Mutating a nanobody against a DUF4279 protein

The starting design is a nanobody that sits against the strands and loops of a DUF4279 domain-containing protein from Pseudomonadota. All structures and outcomes here are computed, not measured, with each effect inferred by comparing predicted interfaces.

Target: MSYKRSASLTFRGFEVNPEVVQSMVGVDAKLLGEKGSPMKANRSNVWQKSFAKFEIEFADDFPICGMIPALLNHASGLKNLCAIRNRISPEFIEVNLVLPIRSSESQEDGFLEIDTLGELYELRATVGFSFV

Starting nanobody: QVQLQESGGGLVQPGGSLRLSCSASGSIPWLIVLGWYRQALGKQRELVANIYGSGFSEYIDSVKGRFTISRDNAKNMVYLQMNSLKPEDTAVYFCNATDEDYLYESDEYDYWGQGTQVTVSS

In silico complex, binder last:
Amino acid sequence: MSYKRSASLTFRGFEVNPEVVQSMVGVDAKLLGEKGSPMKANRSNVWQKSFAKFEIEFADDFPICGMIPALLNHASGLKNLCAIRNRISPEFIEVNLVLPIRSSESQEDGFLEIDTLGELYELRATVGFSFV
Amino acid sequence: QVQLQESGGGLVQPGGSLRLSCSASGSIPWLIVLGWYRQALGKQRELVANIYGSGFSEYIDSVKGRFTISRDNAKNMVYLQMNSLKPEDTAVYFCNATDEDYLYESDEYDYWGQGTQVTVSS
């Protein structure tokens, strides 16, 4: 298995059908999970909270600082995302960056712009980083 | 590869408490969901609690308010604090690490510990 450089936005812990959230965002979700539906085929367990996850993939040389702005634009923009948050009242919003390590010398420095931090604050999203 | 090892099980009276620990070998990526499952004799393994890299946690209804899952990324540890234990909590408890992206369609990152017995009886 090989992870790609990607960014994702997940709304989690809302009561509406996840397909409704997908329709509000206006692009196809990477993954939808409805509370009460099966988690994994070889388990008898169900999702405890509904979620909708939206994802965009990048070339390995795409600047880290640009990933979140591109994700938010892909997912219909900050204004619409905040409106969706207000309508569906999710328990949690998270942004995750997947940053594959391709060699021992790939010590890429990155940063987030002040405007990007402002957008995350306004959306009330947590940011996570996954080095894989 | 990740190897998971549970500890902290044992015999306890109803109303008592136990704290389960799970150590992970190697670094756990943030996207990996850590969880506790349990399997009572003659029953299927069931989810007890999950915790995401962000710290968001979720519980099945029967343990909500009594059990708390937590993770310590610096120590590669996940914990399950179990309070107000009942006889129906008796089971083998398993630590699990799985890739959120593959919860429906992939088993590539789905690691389990060996399990630790929890027995609640007077």

Residues are numbered sequentially along each chain, not by an antibody scheme. The binder's CDR1 lies on target strands around E94, V98 and S130, while CDR2 meets the target's R12, E91 and F92. CDR3 reaches the target's N-terminus and forms salt bridges with its R12, K40, R43 and K53. Each candidate is compared with the parent sequence, meaning the best design so far.

Is complex formation favoured or disfavoured by S106M?

Result: Disfavoured, in the prediction. The binder's S106, in CDR3, only grazes the target's K40, yet with methionine there the complex cannot be modelled reliably. So faint a contact does not explain the loss.

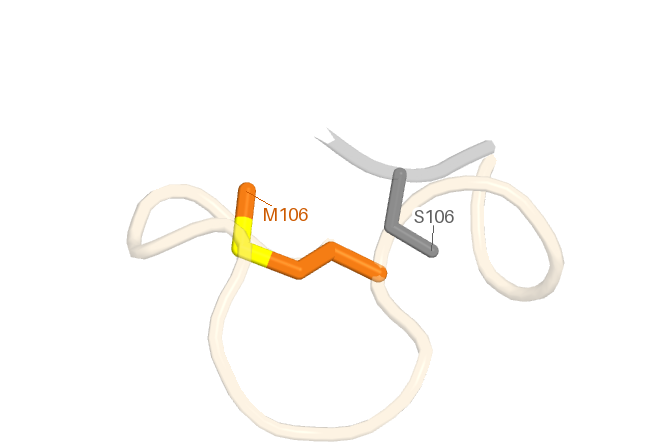
The binder's S106M, with no target residue near enough to draw; close-ups show the old side chain in gray, the new in orange and target residues in blue. Each close-up shows one of several predicted models, with close polar atoms joined by dashes; a bond that most other predictions lack is treated as absent in the text.

What is the verdict on Y52P?

Result: Predicted to be detrimental. Y52 in CDR2 rests against the target's R12, and the proline version finds no dependable placement. An aromatic ring makes a good surface for an arginine, so removing it may be costly, and proline could also distort the backbone.

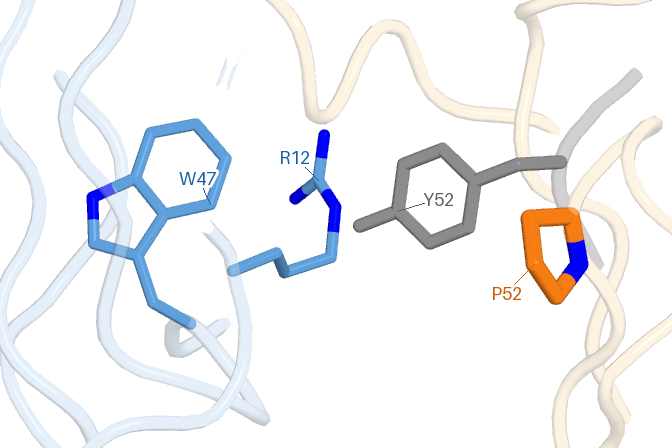
The binder's Y52P, with target residues R12 and W47.

Would the nanobody bind better or worse after L31N?

Result: Probably worse, as modelled. L31 in CDR1 nestles against the target's Y3, V98 and S130, and its backbone hydrogen-bonds to S130. With asparagine the binding position becomes uncertain. A polar amide seems a poor match for this partly greasy patch.

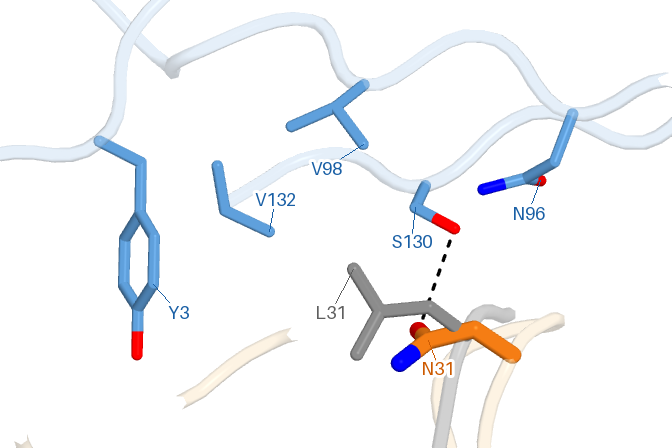
The binder's L31N, with target residues Y3, N96, V98, S130 and V132.

Does S54E reduce affinity for the target?

Result: Yes, predicted affinity decreases. S54 in CDR2 touches the target's F92 and hydrogen-bonds to its E94. No clear pose emerges with glutamate, plausibly because it brings extra bulk and a negative charge next to an acidic residue.

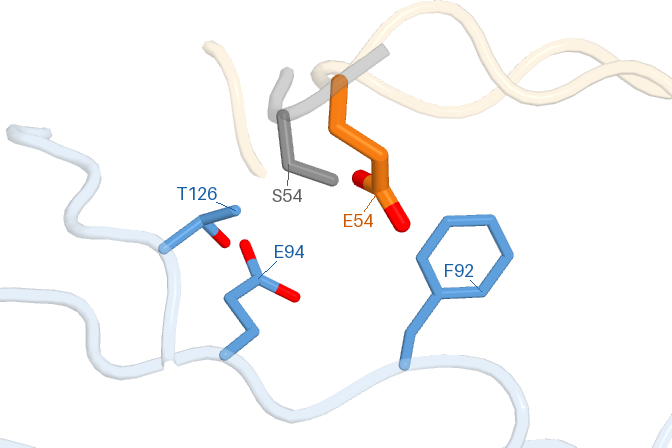
The binder's S54E, with target residues F92, E94 and T126.

What impact does L31Y have on binding strength?

Result: Computed binding strength decreases. Tyrosine, like asparagine, leaves the nanobody without a trustworthy pose. Together the two suggest that the patch formed by the target's Y3, V98 and S130 prefers a medium-sized aliphatic side chain to a polar or bulky one.

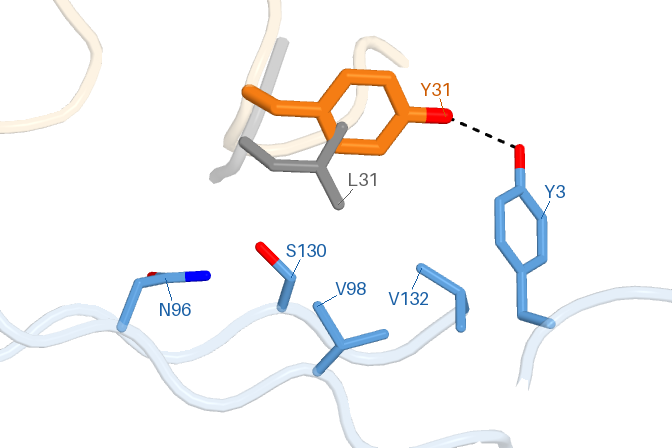
The binder's L31Y, with target residues Y3, N96, V98, S130 and V132.

Is complex formation favoured or disfavoured by P29A?

Result: The prediction disfavours it. P29 in CDR1 leans on the target's V132, and the alanine version does not settle convincingly. Proline restricts the backbone, so it may help hold the neighbouring binder residues W30 and L31 in position.

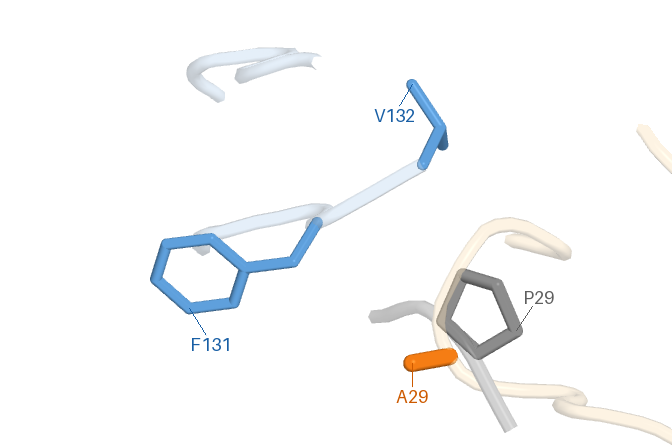
The binder's P29A, with target residues F131 and V132.

What is the verdict on F56Y?

Result: Predicted to be strongly beneficial. F56 in CDR2 lies against the target's R12, K49, E91 and F92. Tyrosine gives up K49 but keeps R12 and F92 and forms a hydrogen bond to E91. Elsewhere, the binder's Y109 gains contact with the target's M1. The hydroxyl likely supplies a partner for the acid while the ring goes on packing. F56Y enters the parent sequence.

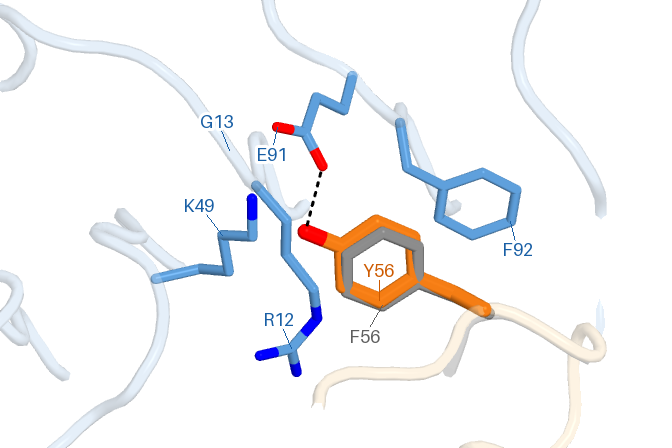
The binder's F56Y, with target residues R12, G13, K49, E91 and F92.

Would the nanobody bind better or worse after Y102L?

Result: Neither; binding is expected to be similar. Y102 in CDR3 rests on the target's M1, whereas leucine only brushes the target's K40. That particular contact with M1 appears dispensable, but with nothing gained the parent sequence keeps tyrosine.

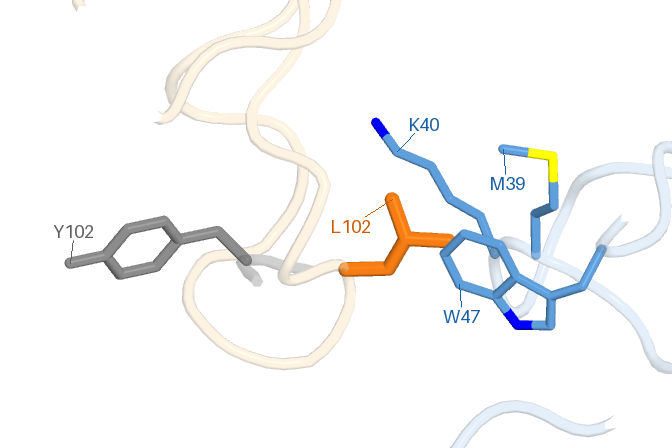
The binder's Y102L, with the old binder laid onto the new pose and target residues M39, K40 and W47.

Does Y102Q reduce affinity for the target?

Result: Yes, predicted affinity falls sharply. Tyrosine's contact with the target's M1 gives way to a complex with no reliable arrangement. Since leucine also leaves M1 and is tolerated, that contact alone cannot be the explanation. The position may need hydrophobic character, perhaps to support the loop.

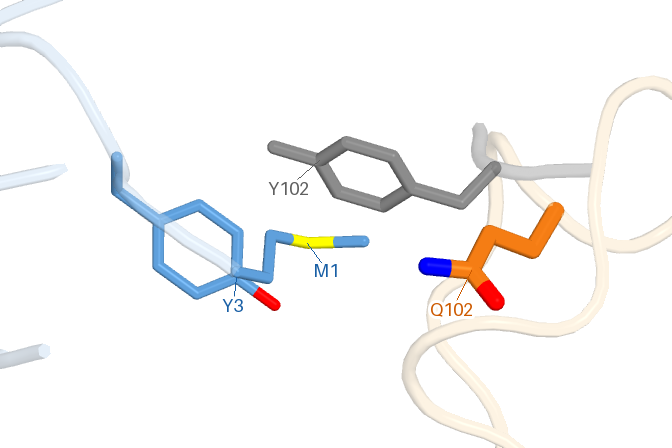
The binder's Y102Q, with target residues M1 and Y3.

What impact does Y52N have on binding strength?

Result: Modelled binding strength drops steeply. Asparagine abandons the packing on the target's R12 and hydrogen-bonds to its E94 instead. The binder's S54 also gains a bond to E94, while its E108 loses the target's M1. As with proline, the ring against R12 is gone, and new hydrogen bonds apparently cannot make up for it.

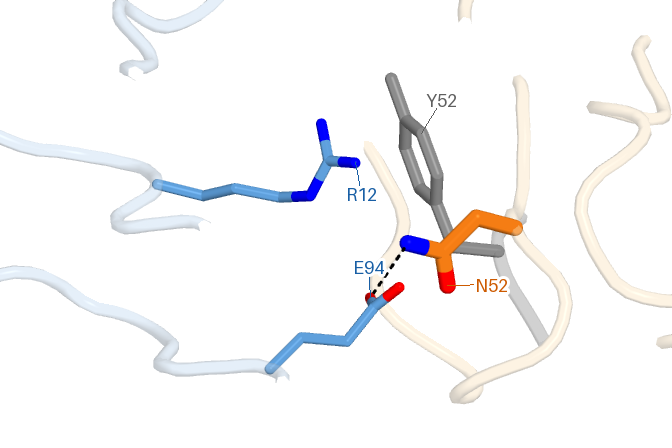
The binder's Y52N, with target residues R12 and E94.

Is complex formation favoured or disfavoured by W30Y?

Result: Favoured, in the prediction. W30 in CDR1 spreads over the target's E94, N96, T126, V127, G128 and S130. Tyrosine lets go of T126 and V127, picks up F129 and adds a hydrogen bond to E94. As at position 56, the benefit may come from a ring that packs while its hydroxyl reaches a glutamate. W30Y joins F56Y in the parent sequence.

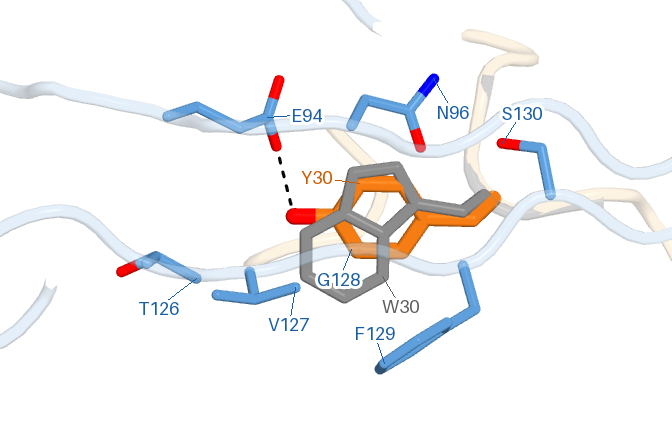
The binder's W30Y, with target residues E94, N96, T126, V127, G128, F129 and S130.

What is the verdict on D101I?

Result: Predicted to be neutral. D101 in CDR3 forms a salt bridge with the target's K53 but also sits near its like-charged E55. Isoleucine removes both the attraction and the repulsion and touches the target's L31. These changes may roughly cancel, and aspartate stays.

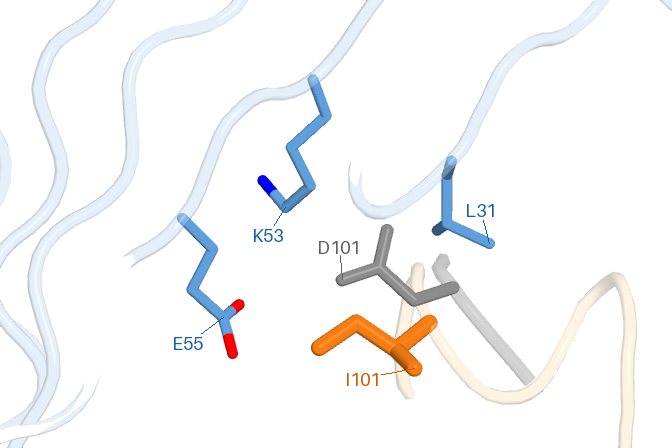
The binder's D101I, with target residues L31, K53 and E55.

Would the nanobody bind better or worse after Y104G?

Result: Better, as modelled. Y104 in CDR3 has no consistent contact with the target, and glycine just skims the target's K40 and A41. Nearby, the binder's E100 gains contact with the target's W47, and its Y102 with the target's M1. The benefit looks indirect: a flexible backbone without the bulky ring may let the loop settle better. Y104G is carried forward.

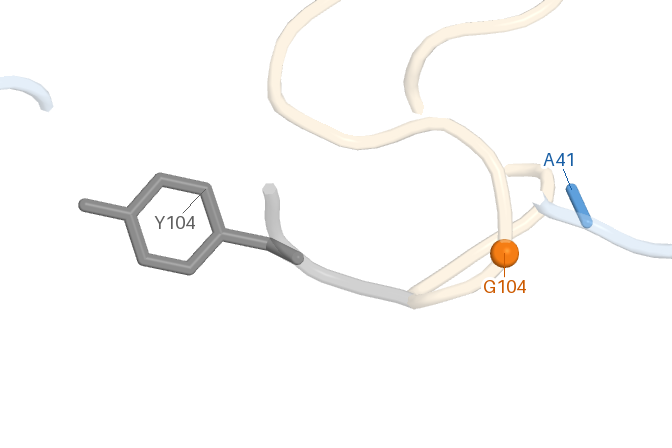
The binder's Y104G, with the old binder laid onto the new pose and target residue A41.

Does Y56R reduce affinity for the target?

Result: Yes, affinity is predicted to decrease. Y56 touches the target's R12, E91 and F92 and hydrogen-bonds to E91, but arginine retains only F92. The binder's E58 loses its salt bridge to R12, its S54 leaves the target's F92, and its L103 leaves the target's R43, which its W112 now touches. Arginine might seem a natural partner for E91, but the target's positive R12 may repel it.

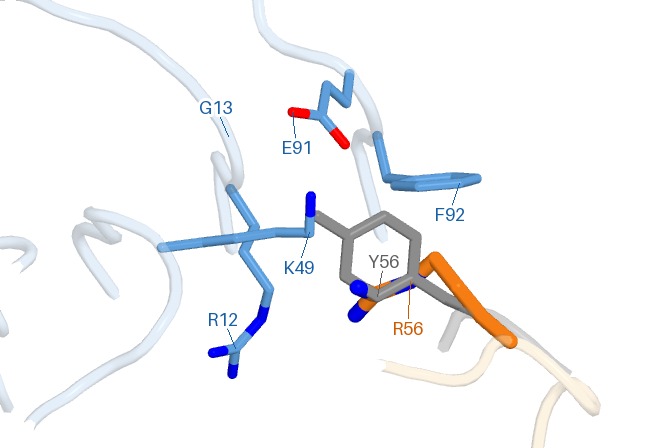
The binder's Y56R, with target residues R12, G13, K49, E91 and F92.

What impact does P29M have on binding strength?

Result: Predicted binding strength decreases. Methionine keeps proline's contact with the target's V132 and adds its Y3. The binder's Q44 gains a hydrogen bond to the target's S44 as the backbone of its R45 loses one. The binder's E58 and Y102 also part from the target's R12 and M1, respectively. Alanine and methionine both fare worse, suggesting that proline's rigidity matters more than reach.

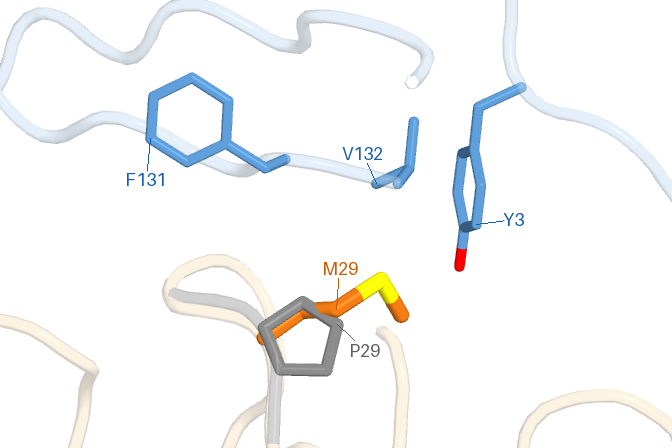
The binder's P29M, with target residues Y3, F131 and V132.

The best design overall is W30Y+F56Y+Y104G. It has a confidently modelled interface and is predicted to bind far better than the start.

Final nanobody: QVQLQESGGGLVQPGGSLRLSCSASGSIPYLIVLGWYRQALGKQRELVANIYGSGYSEYIDSVKGRFTISRDNAKNMVYLQMNSLKPEDTAVYFCNATDEDYLGESDEYDYWGQGTQVTVSS

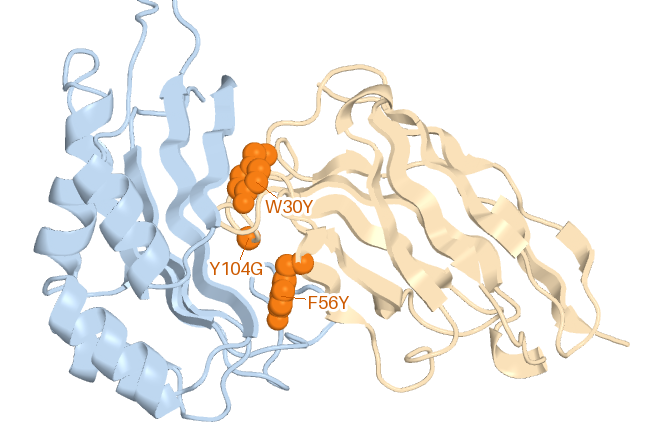
The whole final complex, with the target in pale blue, the binder in pale orange and the side chains changed by W30Y+F56Y+Y104G as orange spheres.

For this target, the predictions favour tyrosines at binder positions 30 and 56, where they pack and also hydrogen-bond to the target's E94 and E91. They favour keeping Y52 against the target's R12, a rigid proline at 29, leucine at 31 and small, uncharged serine at 54. In CDR3 they prefer glycine at 104 and serine at 106, accept tyrosine or leucine at 102, and allow aspartate or isoleucine at 101. The changes they warn against are removing the ring at 52, adding polarity or bulk at 31, putting glutamine at 102, and introducing like charges, whether an acid at 54 beside the target's E94 or an arginine at 56 beside its R12.